A histidine sits amid the helical surface studied here, on the alpha subunit of a fungal prefoldin, with greasy side chains nearby and charged ones around them. The binder was a nanobody, numbered sequentially along its chain. All structures and binding changes below came from computer predictions, not from measurements.

Target sequence: MSEPLFINPQIRKYESFVNDRLRKDLEKVLEERDKLYEQIAQLLQLRNQIHVIQKQSQGEMKTMMDVGCDFFMKARIPDTSKIILNVGSNIFVEMPLDDAIKFLEKKEKTLEGQTEKWTNRASEIRAHIKLVLKAISELLQLSE

Starting nanobody: EVQLVESGGGLVQAGGSLRLSCVASGITSSSYPIAWYRQPPGNERDWVATILVSITIYADSVKGRFTVSRDNAKNTLYLQMNSLEPEDTATYYCWDIIGDIWGQGTLVTVSS

Predicted complex (target, then binder):
Amino acid sequence: MSEPLFINPQIRKYESFVNDRLRKDLEKVLEERDKLYEQIAQLLQLRNQIHVIQKQSQGEMKTMMDVGCDFFMKARIPDTSKIILNVGSNIFVEMPLDDAIKFLEKKEKTLEGQTEKWTNRASEIRAHIKLVLKAISELLQLSE
Amino acid sequence: EVQLVESGGGLVQAGGSLRLSCVASGITSSSYPIAWYRQPPGNERDWVATILVSITIYADSVKGRFTVSRDNAKNTLYLQMNSLEPEDTATYYCWDIIGDIWGQGTLVTVSS
């Protein structure tokens, strides 16, 4: 039979603060950062597709268009020198492929800056958790 | 219910010393974790030092110059600042780590 351990009320308070507030705050911060990583991945995919279009050099493209319900149609794109991008707030702008690449690179750098801010917030919360865990460890030693 | 009040800030010449106080009310334990932070004008808050239960930890930028101590009879935390430099100019705050409560701050200005 194990005996019940005396639990210092301060230790319980500190553990609750870590588990019920700090760890939950950390989860929220990491979720927001993950949303940005997904956006960056989408931008990289689009930039790669634009590079593929540029390599074709013929100015037109043939592809299969999904028209729903697993039905496809052959499509001809007679001019691949320009592309239409959503530049924010559902505003769509037609631009040359080189300009689209520059826009996507700028947007990617902006999103990377935002991920850095979320990473710094996560690091602050992790440091806070470590401080409280150290305080709990010291309280356990004093309660001998 | 925990309240933190900093004091002791002021104008001091480079190379000088200053002692800040953080009076804590509503704290029932003599081992309550408290930290010192500072916010230079126009910049983000920087960590300065922490006193946990028995351990004191300092930022590299202040090691050897700053010392934290505690007077449990007065519920007061002290920050002794020696060899002050102009970059130490900031509003200094104490922070209740567990309650996540900040004091109002005390301004320290170090002139060259």

Initially, the nanobody's CDR1 loop met target Q10 and Y14, CDR2 lay along K134 to L139, and CDR3 reached the histidine, H128, and its surroundings. Every mutation below was in the nanobody.

## Trial 1: P33 and I97

With P33->F and I97->S, the complex was predicted to form less readily. P33 in CDR1 had packed on target Y14, while I97 in CDR3 had rested on L131 and hydrogen-bonded to H128 through its backbone. The variant could not be placed reliably. Phenylalanine's bulk or serine's smaller, polar surface may have been responsible.

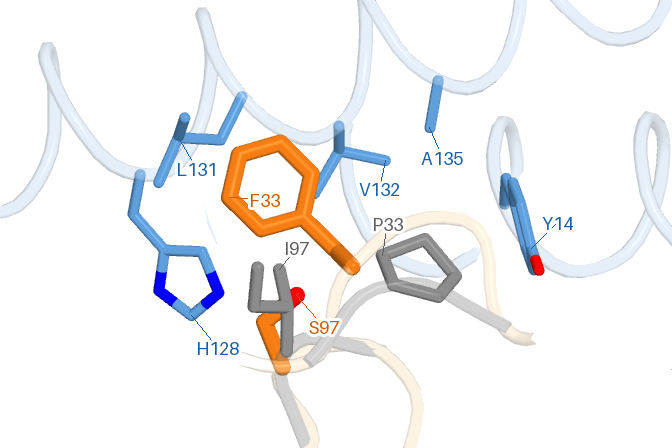
P33->F and I97->S on the earlier pose near target Y14, H128 and L131, with old side chains gray, new ones orange and target residues blue. These views use one predicted model apiece and draw its polar contacts as dashes; some don't hold up in repeat predictions, and the text doesn't count them.

## Trial 2: L52 and V53

The L52->I, V53->P variant was expected to bind more weakly than the starting design. In CDR2, L52 had leaned on target K134, and V53 on A135, E138 and L139, with a backbone hydrogen bond to E138. No dependable pose emerged. Proline lacks a backbone NH and may have disrupted that bond.

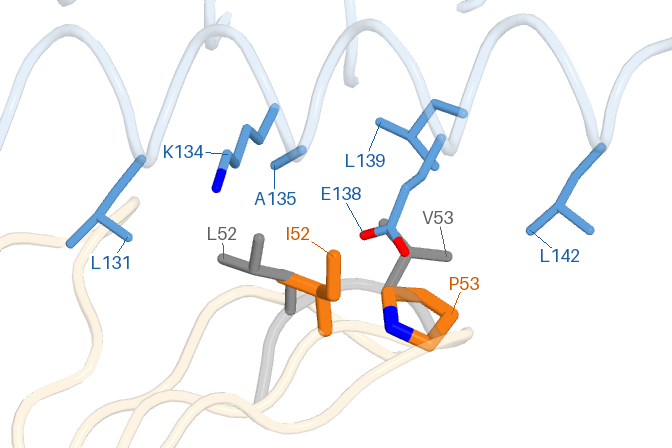
L52->I and V53->P on the earlier pose, beside target K134, E138 and L139.

## Trial 3: Y32 and D100

Y32->F with D100->N probably left the nanobody binding less tightly, by prediction. Y32 had only grazed target K13 and Y14, but D100 had formed a salt bridge with R21. Neutral asparagine cannot pair charges, a plausible cost, although the variant's position was too uncertain to tell.

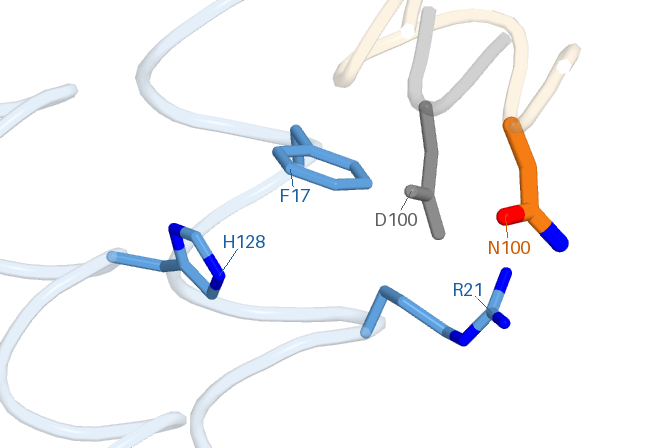
D100->N near target F17, R21 and H128.

## Trial 4: Y32 and I57

Predicted binding after Y32->D and I57->L was stronger. Where tyrosine had scarcely reached the target, D32 formed a salt bridge with K13 and both hydrogen-bonded to and packed on Y14. A short acid seemed well suited to this lysine and tyrosine pair. Position 57 made no lasting contact either way, though its share was not isolated. Both mutations were kept.

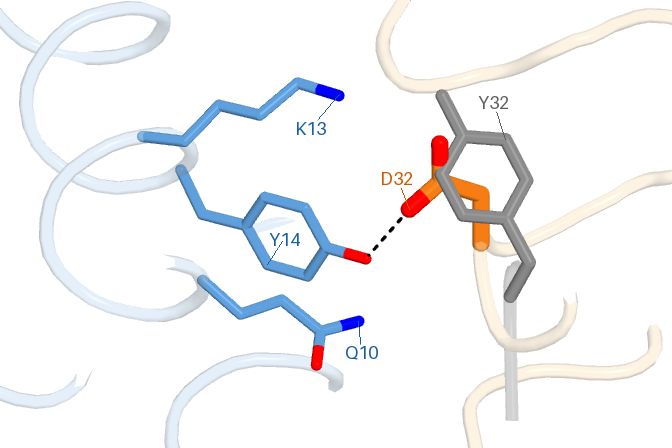
Y32->D beside target Q10, K13 and Y14.

## Trial 5: P33 and V53

P33->A with V53->I greatly weakened modelled binding relative to the best design so far. The contacts at stake were P33's with target Y14 and V53's with A135, E138 and L139. Alanine may have loosened CDR1, or isoleucine fitted poorly, but no trustworthy pose settled the question.

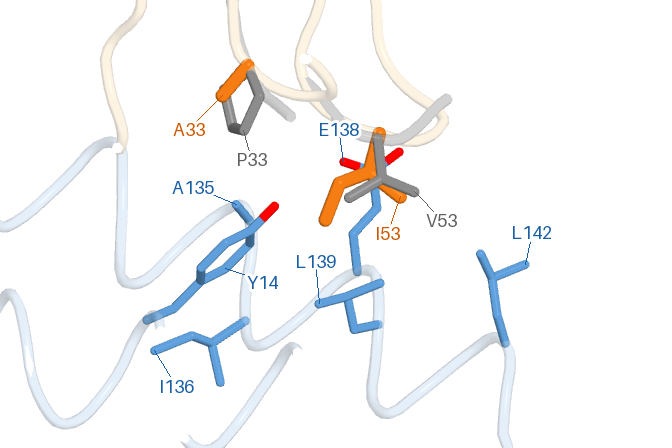
P33->A and V53->I on the earlier pose, near target Y14, A135 and L139.

## Trial 6: P33 and W95

In the P33->S, W95->H variant, the computed interaction was sharply weakened. P33 had met target Y14, and W95 in CDR3 had covered H128 and L131. Both replacements were more polar and may have suited these packing roles badly. The complex could not be modelled with confidence.

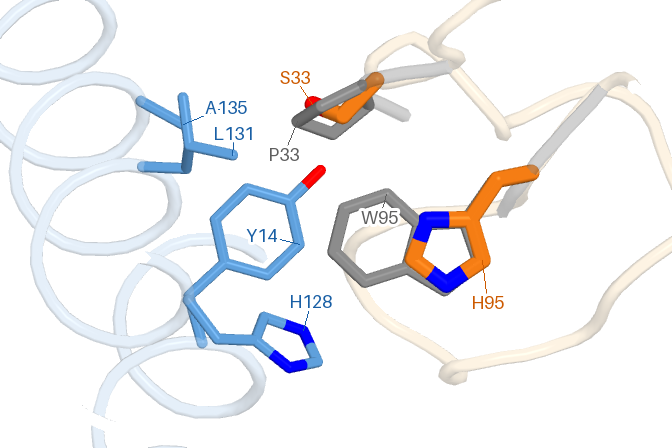
P33->S and W95->H on the earlier pose, near target Y14, H128 and L131.

## Trial 7: I98 and D100

With I98->W and D100->A, the complex was predicted to form far less readily. I98 had nestled against target Y14 and V132, while D100 had paired with R21 and touched H128. The pose became uncertain, perhaps because tryptophan crowded the surface or alanine gave up the salt bridge.

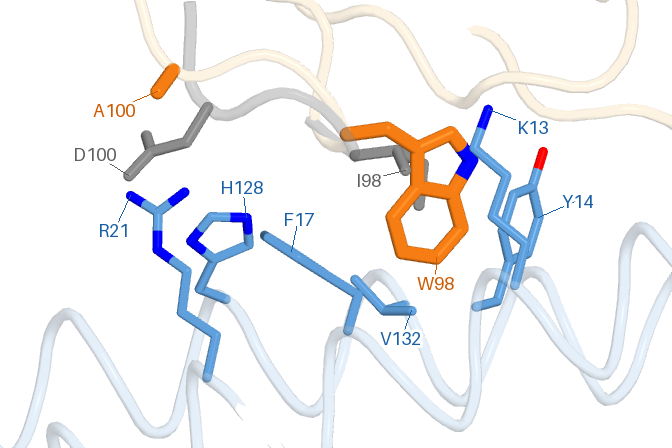
I98->W and D100->A on the earlier pose, near target Y14, R21 and V132.

## Trial 8: S31 and P33

The S31->G, P33->H variant was expected to bind much more weakly than the best design so far. S31 had hydrogen-bonded to target Q10, and P33 had rested on Y14. No clear placement was found. Losing the hydroxyl and the rigid proline together may have unsettled CDR1.

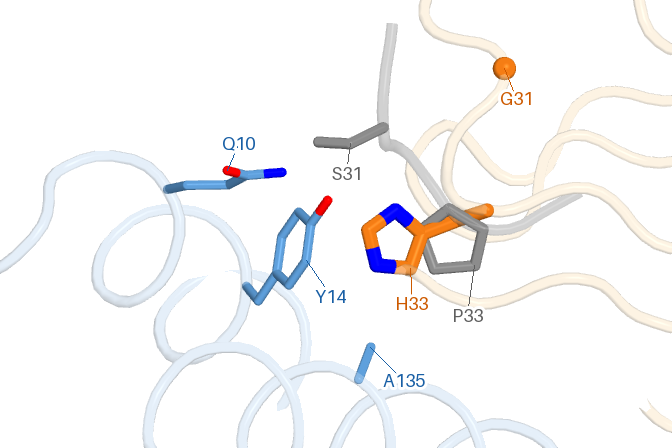
S31->G and P33->H on the earlier pose, near target Q10 and Y14.

## Trial 9: I34 and G99

I34->M with G99->K left the nanobody binding much more tightly in the prediction. Position 34 had no stable target contact before or after. G99 had brushed target R21, whereas K99 sat near the like-charged K13. Nanobody S29 also lost its bond to Q10, and V53 its packing on A135. These contacts did not explain the gain. Both mutations were carried forward.

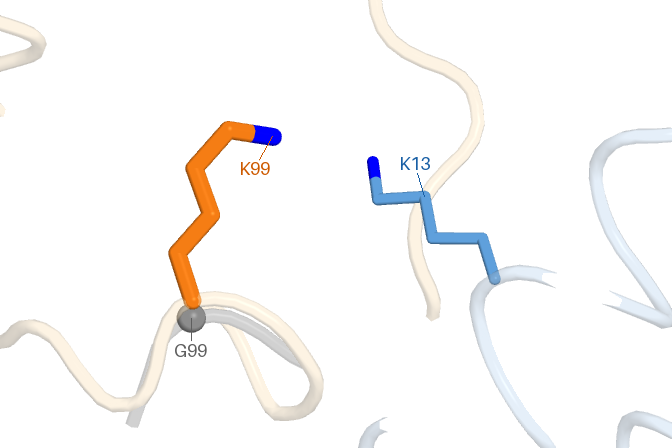
G99->K near target K13.

## Trial 10: W95 and I97

Predicted binding after W95->L and I97->Q was far weaker. W95 had packed on target H128 and L131, and I97 had also leaned on L131, its backbone bonded to H128. The variant had no reliable pose. A smaller side chain and a polar one plausibly covered this patch less well.

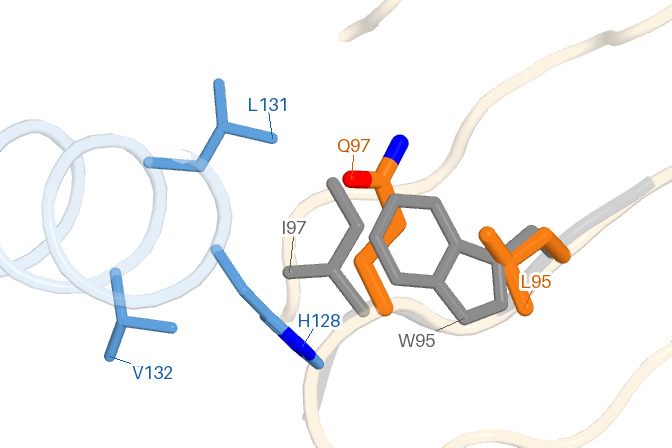
W95->L and I97->Q on the earlier pose, near target H128 and L131.

## Trial 11: I98 and K99

I98->M with K99->F severely weakened modelled binding. Flexible methionine replaced the branched side chain on target Y14 and V132, and phenylalanine removed the charge near K13. Any relief from repulsion did not rescue the pair, and with the placement uncertain, the cause stayed unclear.

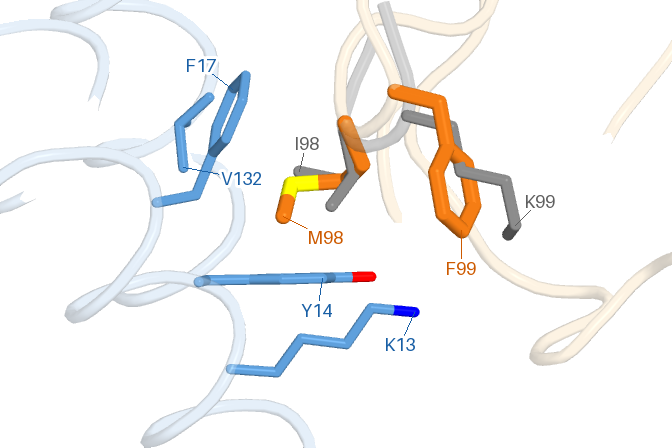
I98->M and K99->F near target K13, Y14 and V132.

## Trial 12: L52 and D100

In the L52->Y, D100->N variant, the computed interaction was greatly weakened. L52 had rested on target K134, and D100 had met R21 and H128. No convincing pose resulted. Every removal of D100's charge had fared poorly, suggesting its salt bridge mattered, but another mutation always came along, here a bulky tyrosine.

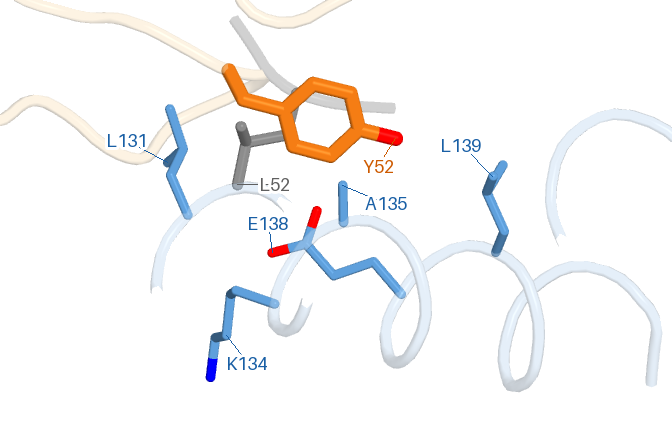
L52->Y near target L131, K134 and A135.

## Trial 13: V53 and I97

With V53->L and I97->L, the complex was predicted to form more readily, and the nanobody shifted on the target. L53 packed on target A135 and L139, giving up valine's contacts with E138. L97 traded packing on L131 for F17 and H128, and its backbone bond moved from H128 to R21.

Elsewhere, nanobody S31 gained a backbone bond to Y14, and framework Y37 hydrogen-bonded to and packed on E124. P33 left Y14, L52 left K134, and S54 lost its backbone bond to E138. Leucine branches farther from the backbone than valine or isoleucine, which may have allowed the new fit. Both mutations were kept.

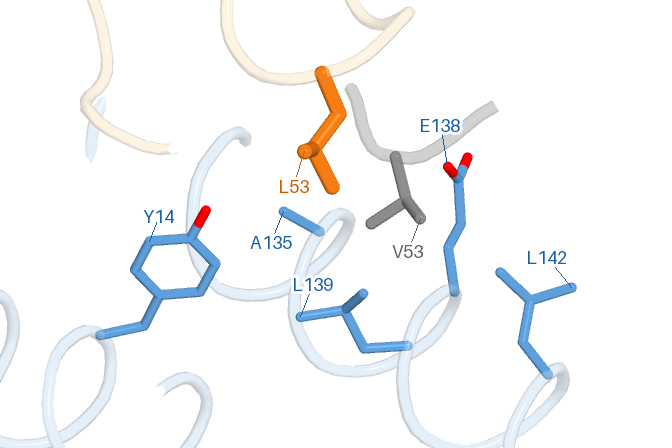
V53->L beside target A135, E138 and L139.

## Trial 14: L53 and S54

The L53->W, S54->R variant was expected to bind on par with the best design so far. W53 kept target L139 but lost A135. R54, like serine, only skimmed E138 and formed no salt bridge, while nanobody I55 lost its packing there. Bulk seemed tolerated at this edge, but the pair was not kept.

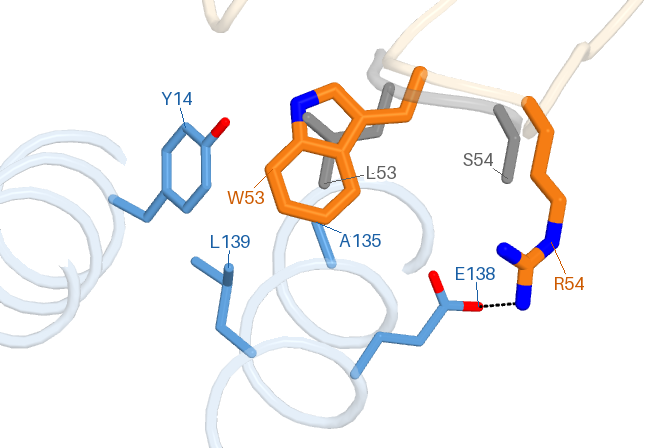
L53->W and S54->R near target A135, E138 and L139.

## Trial 15: S31 and T50

S31->E with T50->K left the nanobody binding far less tightly in the prediction. S31 had touched target Q10 and Y14. T50 in CDR2 had hydrogen-bonded to H128 and packed on it and L131. The pose was unresolved, but a long, charged lysine plausibly fitted badly in threonine's place.

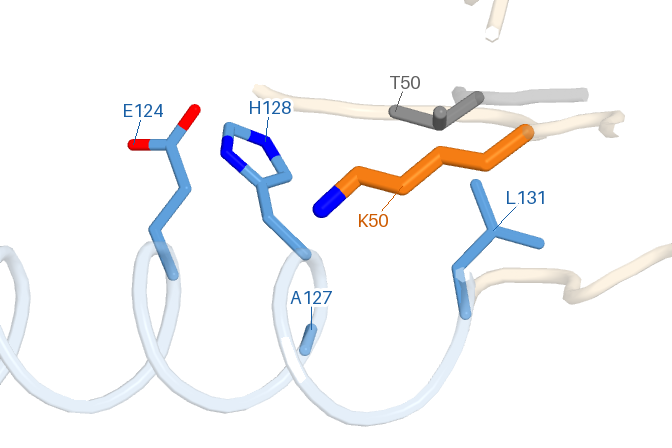
T50->K near target E124, H128 and L131.

## Trial 16: S31 and L52

Predicted binding after S31->Q and L52->V was about the same. Q31 preserved serine's packing on target Q10 and backbone bond to Y14, which needs no particular side chain. The shorter V52 retained Y14, L131 and A135 but lost V132. Nanobody Y37 also stopped packing on E124, and L97 on H128. These mutations were not adopted.

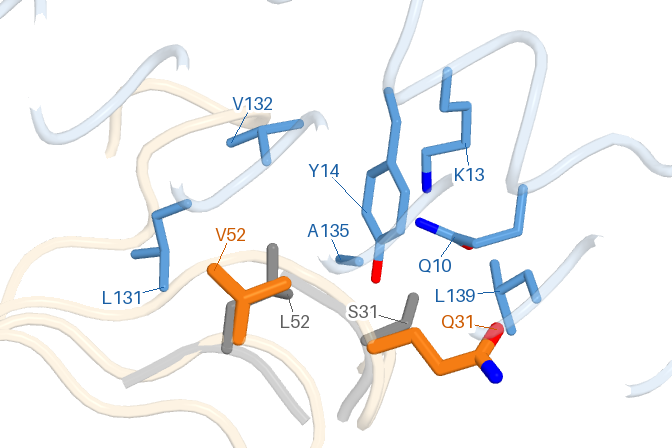
S31->Q and L52->V near target Q10, Y14, L131 and V132.

## What the target wants

The best design came from trial 13 and carried Y32->D, I34->M, V53->L, I57->L, I97->L and G99->K. Its predicted binding was far stronger than the start's, with moderate confidence in the interface.

Final nanobody: EVQLVESGGGLVQAGGSLRLSCVASGITSSSDPMAWYRQPPGNERDWVATILLSITLYADSVKGRFTVSRDNAKNTLYLQMNSLEPEDTATYYCWDLIKDIWGQGTLVTVSS

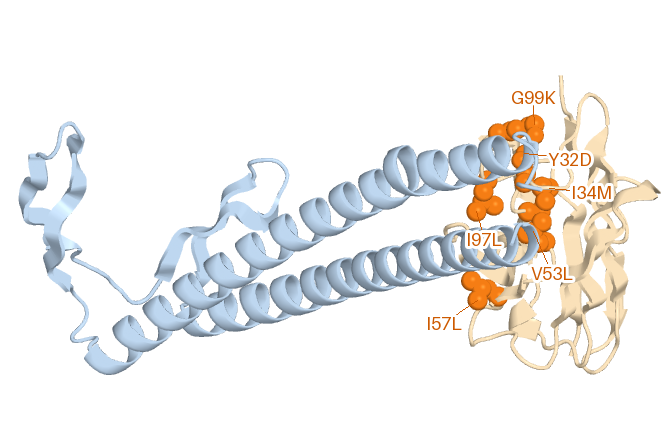
The final complex, with the target pale blue, the nanobody pale orange and changed side chains as orange spheres.

The predictions favored aliphatic side chains at nanobody positions 52, 53, 55 and 57, covering the target's helical face from A127 to L139. In CDR3, they favored L97 and I98 against target F17, with backbone bonds to R21. Target H128 was met by small, polar T50, framework W47 and L97. Around this core, an acid at nanobody position 32 paired with target K13, and Y37 bonded to E124.

Glutamine at 31, valine at 52 and tryptophan at 53 appeared tolerable. The predictions argued against polar residues at 97, lysine at 50, and replacing P33, W95, I98 or D100, though the last four were tested only before the pose shifted. Because mutations always came in pairs, each of these preferences remained an inference.